Engineer: The target is a bacterial Activator of Hsp90 ATPase homologue 1/2-like C-terminal domain-containing protein, and the binder is a nanobody.
Target sequence: MDISKTYDLPFAASVVFAAWVSPRSVISPATRIEVDPRPGGKMRVFVDHPGGTDSTNGNFLEFVTNERLRYTWEWNNDGEETEITVDFGKTDIGTRIILTHIGFQKDTSRDMHDAGWDSYVAGLTELLQSSED
Starting nanobody: QVQLQESGGGLVQPGGSLRLSCAASGSIFRIDTTGWYRQTPGNQRELVATITSDGSTNYADSLKGRFTISRENAENTVYLQMNSLKPEDTAIYYCKYEVPFFTPRPYEYWGQGTQVTVSS

This is the structural model for those sequences.
């Protein structure tokens, strides 16, 4: 049960990478990001909603600035620890992201994360287009 | 925080029409499924209609043909056109947005509701 996605963004790889690991890149429905952007650092996303707060636990396993991230990903300590790999490839017009997300135990969890990646990348694109200053 | 607000409700005579709309405050980058639900006192919310981002619709069987759901993706707005209204359509109407995220489940946002009253 794996996710494999390719996105082409019209921004430099350094810009896309920096935004991916920035605590300021808060994309709805996320409400807060905590990130220690280094090998072994934590990556946490928080979502406040009427039923409470959901959050991830994760740590970077690979951190190659502007090129590659690999990190763990688990919501609410629910026992479904997954692993995300993101390659940031330079293109003539920007960046090609190759994303894989593995380790899902439930098809419903995989399918929701699959749709969620499209939402995240759309939000990141909008954020970068508006972050000119 | 994302919040939804319905509008277009009110008092109408039997056989009349109303058009409800639902708009979001706050930033929403993607919406998968949107829908309308209604609730009468002492009962649970019941489905009226849903529409996906690609335009696929689903209606409660008893309402098909009288109500039409539509959406404007550029503005993240959903509409419910209600025709041939009957007293039994009197209810509070709520919109719901399902927002996908890289989580095990979608996030659901509900509006505050708008009253529709059909009376002679």
């Amino acid at each position: 049960m794996d996710i494999s996605k390719t996105y082409d963004l019209p921004f430099a790889a350094s810009v896309v990478f920096a935004a991916w690991v920035s605590p300021r890149s808060v994309i709805s429905p996320a409400t807060r990001i905590e990130v220690d952007p280094r090998p072994g650092g934590k990556m946490r996303v928080f979502v406040d909603h009427p039923g409470g707060t959901d959050s991830t636990n994760g740590n970077f396993l690979e951190f190659v600035t502007n090129e590659r991230l690999r990190y763990t990903w688990e919501w609410n300590n629910d026992g479904e620890e997954t692993e995300i790999t993101v390659d940031f490839g330079k293109t003539d017009i920007g960046t090609r992201i190759i994303l894989t997300h593995i380790g899902f135990q439930k098809d419903t969890s995989r399918d929701m994360h699959d749709a969620g990646w499209d939402s995240y990348v759309a939000g990141l694109t909008e954020l970068l287009q508006s972050s000119e200053d | 925080q994302v919040q939804l607000q319905e509008s277009g409700g009110g008092l109408v005579q039997p056989g009349g029409s109303l058009r409800l709309s639902c708009a979001a405050s706050g930033s929403i980058f993607r919406i998968d499924t949107t829908g309308w639900y209604r609730q009468t006192p002492g009962n649970q919310r019941e489905l009226v209609a849903t529409i996906t981002s690609d335009g696929s619709t689903n209606y409660a069987d008893s309402l098909k043909g009288r109500f039409t759901i539509s959406r404007e993706n550029a503005e993240n707005t959903v509409y419910l056109q209600m025709n041939s209204l009957k007293p039994e359509d009197t209810a509070i109407y709520y919109c719901k947005y399902e927002v996908p995220f890289f989580t095990p489940r979608p996030y659901e946002y509900w509006g505050q509701g708008t009253q529709v009253t059909v009376s002679s």
Residues are numbered straight along each chain, not by an antibody scheme. How does the starting design sit?

Analyst: Mostly through CDR3. Everything here, structures and rankings alike, is a model's prediction, untested by experiment. The binder's Phe101 lies against the target's Pro29, Ala30, Val45, Val47 and Trp75. Phe102 sits among the target's Trp73, His113, Trp117 and Tyr120, while its backbone hydrogen-bonds to Trp73, Trp75 and His113. Pro104 covers Trp75 and His113, Arg105 forms a salt bridge with the target's Asp54, and Tyr107 hydrogen-bonds to that same aspartate. From CDR1, Phe29 and Arg30 add contacts with the target's helices.

Engineer: The first mutation puts isoleucine in place of the binder's Phe102, in that pocket of aromatic residues. What happens?

Analyst: The mutant is predicted to bind better, so it becomes the parent. Ile102 keeps every listed contact of the old phenylalanine, so the contacts alone don't explain the gain. A smaller side chain that is still greasy may simply fit better.

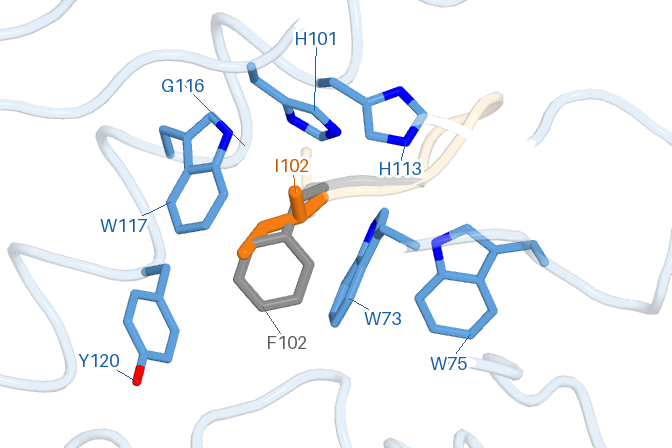
Isoleucine (orange) in place of the binder's Phe102 (gray), with the target's Trp73, Trp75, His113, Trp117 and Tyr120 in blue. Each close-up shows one of several predicted models, with close polar atoms joined by dashes; the text counts only contacts that most of the models share.

Engineer: Next, glutamate in place of Ile102, at the same spot among Trp73, His113, Trp117 and Tyr120 of the target.

Analyst: Predicted affinity falls sharply, and the parent stays. The model finds no placement it trusts, so Glu102's contacts can't be read. The likely reason is a negative charge where the target offers mainly aromatic surface.

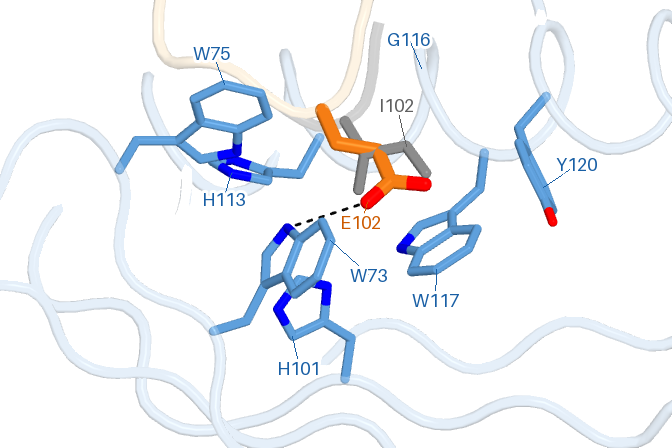
Glutamate in place of the binder's Ile102, near the target's Trp73, His113, Trp117 and Tyr120.

Engineer: This round combines four mutations: leucine for Phe29, tyrosine for Phe101, threonine for Pro104 and leucine for Tyr107. In the parent, Phe29 touches the target's Ile27, Gly123 and Glu126; Phe101 touches Pro29, Ala30, Val45 and Trp75; Pro104 touches Trp75 and His113; and Tyr107 touches Pro29, Val47 and His49.

Analyst: The predicted affinity hardly moves, and the parent is kept. Leu29 retains only Gly123, and Leu107 gives up His49. Tyr101 holds all of its predecessor's contacts, and Thr104 adds the target's Ser109. Small losses and gains may cancel, though the round can't show that.

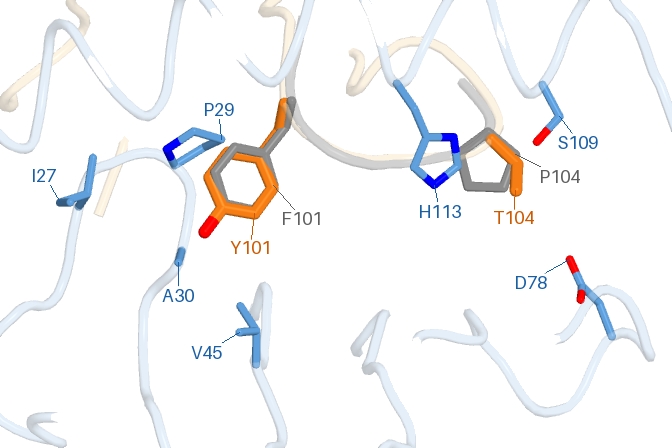
Tyrosine for the binder's Phe101 and threonine for Pro104, near the target's Pro29, Ala30, Val45, Ser109 and His113.

Engineer: Another set of four: asparagine for Asp32, arginine for Val99, arginine for Phe101 and tyrosine for Pro104. Asp32 has no lasting contact with the target, and Val99 only grazes its Pro29. Phe101 and Pro104 sit as before.

Analyst: The modelled interaction gets far weaker, so the parent stands. No reliable pose emerges to show new contacts. One plausible cause is the charged Arg101 replacing a greasy ring against the target's Pro29, Ala30 and Val45, but the four mutations aren't separated.

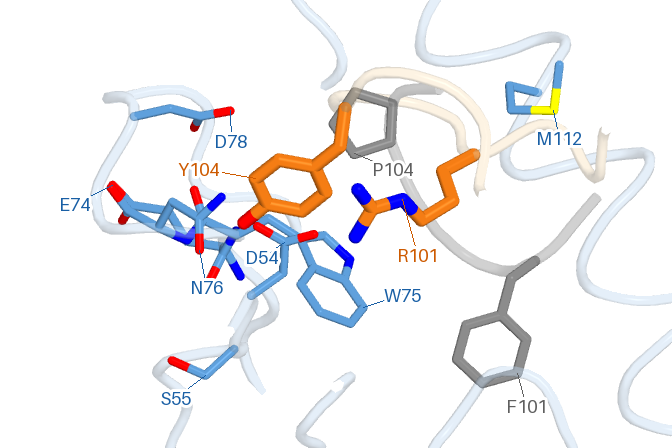
Arginine for the binder's Phe101 and tyrosine for Pro104, laid onto the earlier design's pose, near the target's Asp54, Trp75, Asp78 and Met112.

Engineer: Now glutamine in place of Ser27 and serine in place of Thr103. Ser27 makes slight contact with the target's Ser28. Thr103 rests on Trp75, and its backbone hydrogen-bonds to His113.

Analyst: This pair is predicted to bind better and becomes the new parent. Ser103 keeps both of the threonine's contacts. Gln27, a longer side chain, lightly reaches more of the target, including Ile27, Ser28 and Glu126. That reach may help, but neither mutation is tested alone.

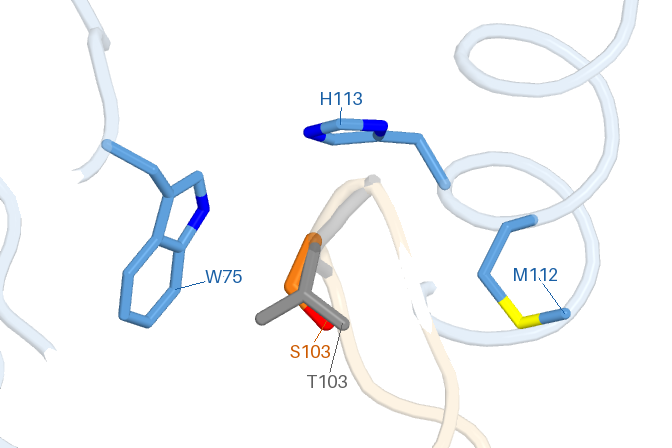
Serine in place of the binder's Thr103, near the target's Trp75, Met112 and His113.

Engineer: The next round has phenylalanine in place of Ile31 and tyrosine in place of Phe101. Ile31 has no steady partner on the target; Phe101 lies on Pro29, Ala30, Val45, Val47 and Trp75.

Analyst: There is no real change in predicted affinity, and the parent remains. Phe31 also lacks a steady partner, and Tyr101 loses only Val47. Nearby, the binder's Arg30 gains a salt bridge with the target's Glu126, while Tyr109 leaves Pro29. The ring at 101 survives, which may be why so little shifts.

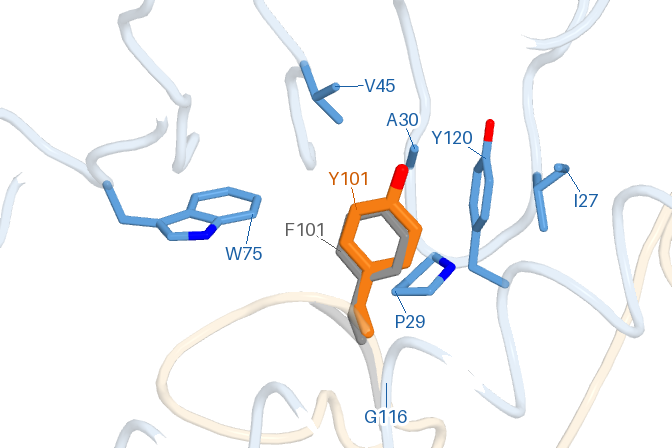
Tyrosine in place of the binder's Phe101, near the target's Pro29, Ala30, Val45 and Trp75.

Engineer: Tyrosine in place of Ile28, then, with valine in place of Tyr109. Ile28 offers a backbone hydrogen bond to the target's Glu126, and Tyr109 lies against Pro29.

Analyst: Together they are predicted to bind worse, and the parent is unchanged. Tyr28 now rests on Glu126 without the listed hydrogen bond, and Val109 has no steady contact. Valine is smaller than tyrosine, which probably explains the lost touch on Pro29; which mutation costs more is unknown.

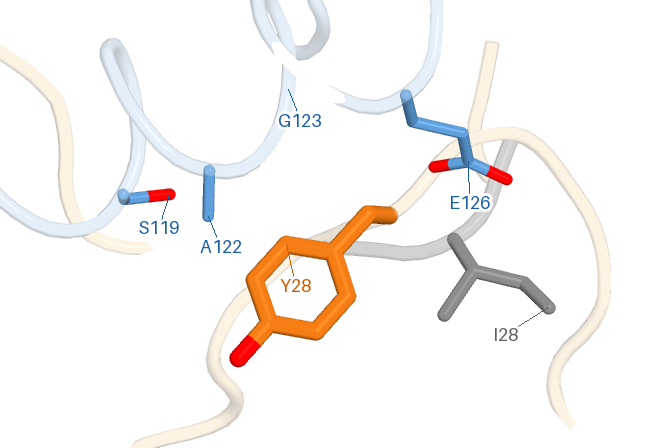
Tyrosine in place of the binder's Ile28, near the target's Ser119, Ala122, Gly123 and Glu126.

Engineer: Four again: tryptophan for Phe29, tyrosine for Phe101, methionine for Arg105 and serine for Tyr107. Phe29 touches the target's Ile27 and Ser28, and Phe101 keeps its greasy patch. Arg105 pairs with Asp54 and hydrogen-bonds to His49. Tyr107 touches Pro29, Val47, His49 and Asp54, with a hydrogen bond to Asp54.

Analyst: Predicted affinity drops by a large margin, so the parent holds. The model gives no dependable pose for the mutant. Methionine carries no charge to pair with Asp54, a likely contributor, but the round doesn't isolate it.

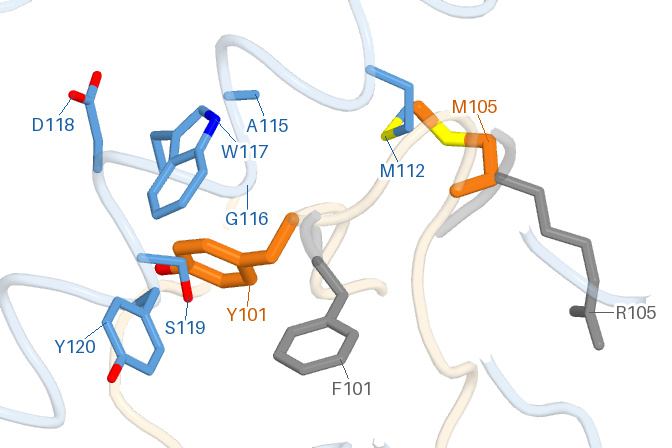
Tyrosine for the binder's Phe101 and methionine for Arg105, laid onto the earlier design's pose, near the target's Met112, Ala115, Trp117 and Tyr120.

Engineer: Here asparagine replaces Gly26, phenylalanine replaces Ile31, leucine replaces Pro100 and threonine replaces Pro106. The first two have no steady contact; Pro100 meets the target's Ala115, and Pro106 meets Met112.

Analyst: The modelled interaction gets stronger, and all four mutations carry into the new parent. Leu100 stays on Ala115, while Thr106 only lightly meets Met112. Asn26 and Phe31 still lack steady partners. Arg30 gains its salt bridge with Glu126, yet Phe101 loses Ala30 and Val47. These mixed contacts don't explain the gain.

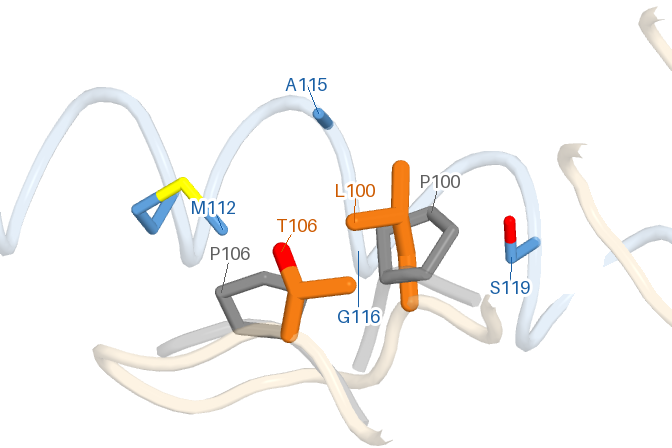
Leucine for the binder's Pro100 and threonine for Pro106, near the target's Met112, Ala115, Gly116 and Ser119.

Engineer: Lysine in place of Arg30, and leucine in place of Ile102. Arg30 has the Glu126 salt bridge, a backbone hydrogen bond to Ser28 and contact with Ala122. Ile102 still sits among Trp73, His113, Trp117 and Tyr120.

Analyst: That combination is predicted to bind worse, leaving the parent in place. Lys30 touches Glu126 without the listed salt bridge. Leu102 trades side-chain contact with His113 for Gly116. Leucine is as greasy as isoleucine, so polarity can't account for a loss there, and the two mutations can't be told apart.

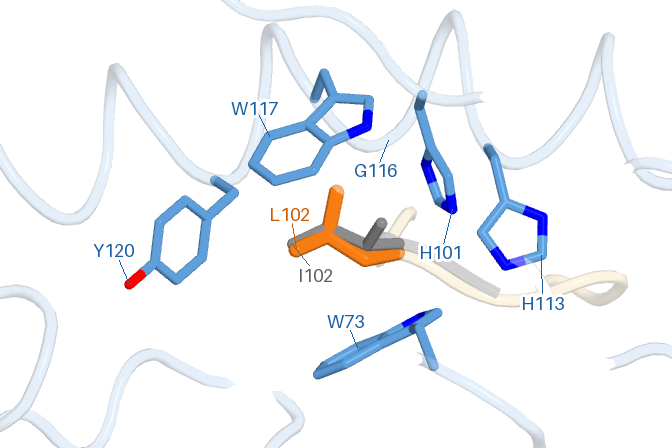
Leucine in place of the binder's Ile102, near the target's Trp73, His113, Gly116, Trp117 and Tyr120.

Engineer: What about a single mutation, tyrosine in place of Phe101? The phenylalanine now touches the target's Pro29, Val45, Trp75 and Tyr120.

Analyst: Predicted affinity stays about level, and the parent is retained. Tyr101 keeps those contacts and adds Ala30 and Trp73. Both residues are aromatic and similar in size, which probably makes them interchangeable here.

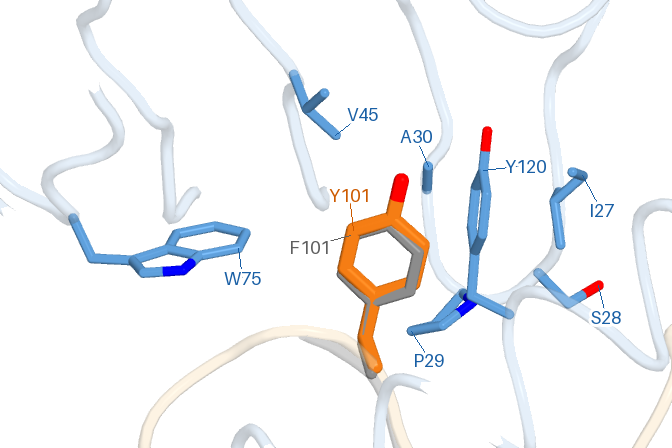
Tyrosine in place of the binder's Phe101, near the target's Pro29, Ala30, Val45, Trp75 and Tyr120.

Engineer: Next, proline in place of both Leu100 and Ile102. Leu100 touches Ala115; Ile102 keeps its aromatic pocket and its backbone hydrogen bonds to Trp73 and Trp75.

Analyst: The double mutant is predicted to bind worse, so the parent stays. Pro100 shifts from Ala115 to Ser119. Pro102 holds Trp117 and Tyr120, meets Gly116 and keeps the backbone bonds, but its side chain leaves Trp73 and His113. Less greasy contact may matter, though the fault could lie at either position.

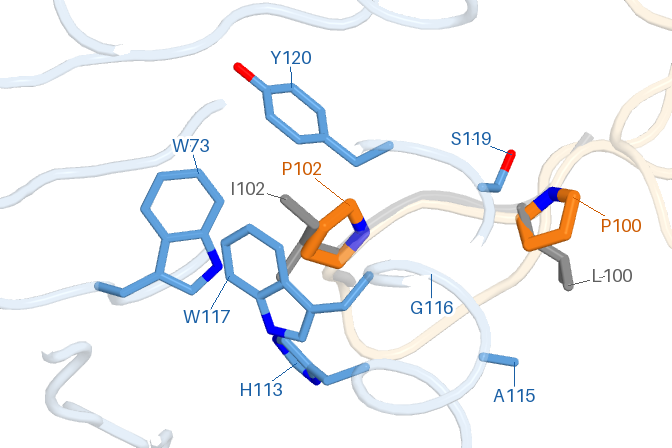
Proline in place of the binder's Ile102 and Leu100, near the target's Trp73, Ala115, Trp117, Ser119 and Tyr120.

Engineer: Phenylalanine returns in place of Ile102, alongside arginine in place of Pro104, which touches the target's Trp75, Ser109 and His113.

Analyst: The modelled interaction gets much weaker, and the parent survives. Phe102 still fills the pocket, and Arg104 even forms salt bridges with the target's Asp78 and Glu80. It does lose Trp75 and His113, but the contacts don't account for so large a drop.

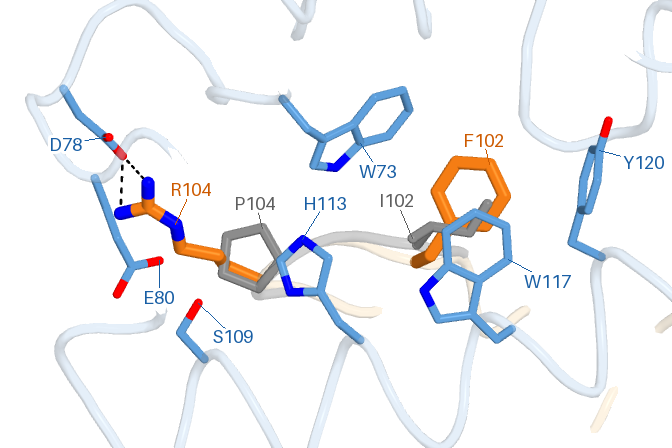
Phenylalanine for the binder's Ile102 and arginine for Pro104, near the target's Trp73, Asp78, Glu80, His113 and Trp117.

Engineer: Four more: histidine for Phe29, valine for Ile102, tryptophan for Pro104 and serine for Arg105. Phe29 touches Ser28, Ile102 and Pro104 are placed as before, and Arg105 pairs with Asp54.

Analyst: Predicted affinity falls heavily; the parent doesn't change. Again there is no pose worth reading. Serine is uncharged and can't replace the salt bridge to Asp54, which may contribute, but the blame remains shared.

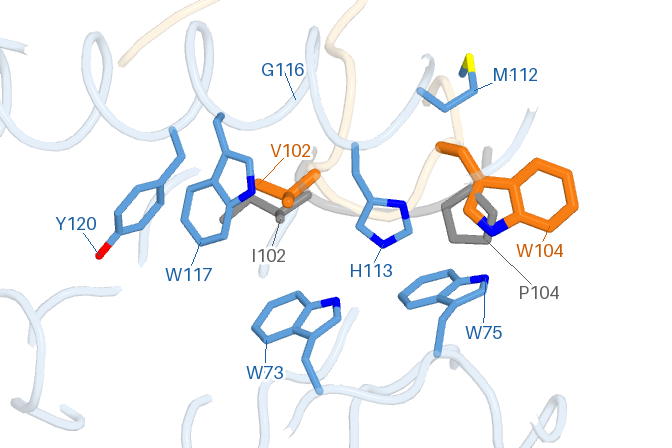
Valine for the binder's Ile102 and tryptophan for Pro104, near the target's Trp73, Trp75, His113, Trp117 and Tyr120.

Engineer: Serine in place of Asp32, with proline in place of Ile102. Asp32 hydrogen-bonds to the target's Ser119, and Ile102 is in its usual pocket.

Analyst: This mutant is predicted to bind better and becomes the parent. Ser32 has no steady contact. Pro102 keeps its backbone bonds to Trp73 and Trp75 and touches Gly116, Trp117 and Tyr120. Gln27 now hydrogen-bonds to the backbone of Ser28 and Ser119, which may offset the lost Asp32 bond. Proline at 102 can evidently work when Leu100 is kept, but its own effect isn't isolated.

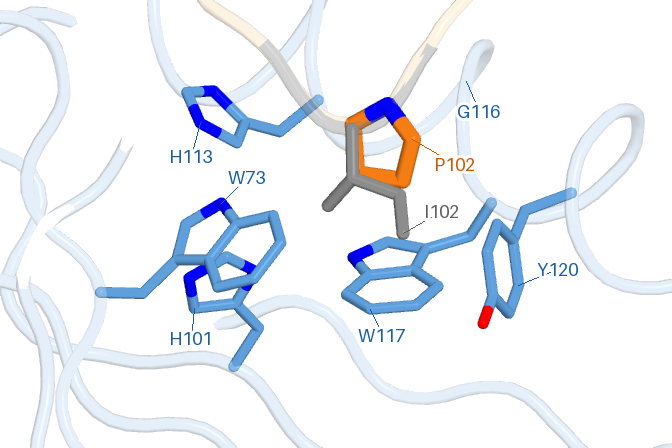
Proline in place of the binder's Ile102, near the target's Trp73, His113, Gly116, Trp117 and Tyr120.

Engineer: So which design stands at the end?

Analyst: That latest parent is the overall best, and it is predicted to bind far better than the starting design.
Final nanobody: QVQLQESGGGLVQPGGSLRLSCAASNQIFRFSTTGWYRQTPGNQRELVATITSDGSTNYADSLKGRFTISRENAENTVYLQMNSLKPEDTAIYYCKYEVLFPSPRTYEYWGQGTQVTVSS

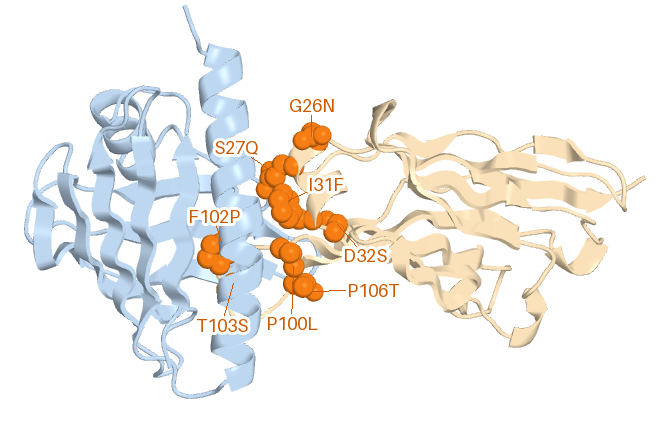
The whole final complex, with the target in pale blue, the binder in pale orange and side chains that differ from the start as orange spheres.

Engineer: What does this target want from a binder?

Analyst: The predictions favor a CDR3 that carries most of the interface. At 101, they favor an aromatic ring against Pro29, Val45 and Trp75: phenylalanine and tyrosine score alike, while arginine appears only in a failed group. At 102, a compact, greasy residue suits the pocket of Trp117 and Tyr120. Isoleucine beats phenylalanine directly, glutamate is strongly disfavored, and proline's result depends on its companions.

Engineer: And around those two?

Analyst: Keep Arg105 for the target's Asp54; both uncharged replacements sit in groups that fall badly. Proline at 104 looks safest: threonine is tolerated in a group, whereas tyrosine, arginine and tryptophan all appear in large losses. Serine at 103 and leucine at 100 belong to improved combinations. Tyr107 and Tyr109 are sensible to keep for their contacts, though leucine at 107 is tolerated in one group. In CDR1, glutamine at 27 is favored as part of a pair, with polar reach toward Ser28 and Ser119. Above all, avoid a negative charge in the aromatic pocket, and treat lessons from grouped mutations as provisional.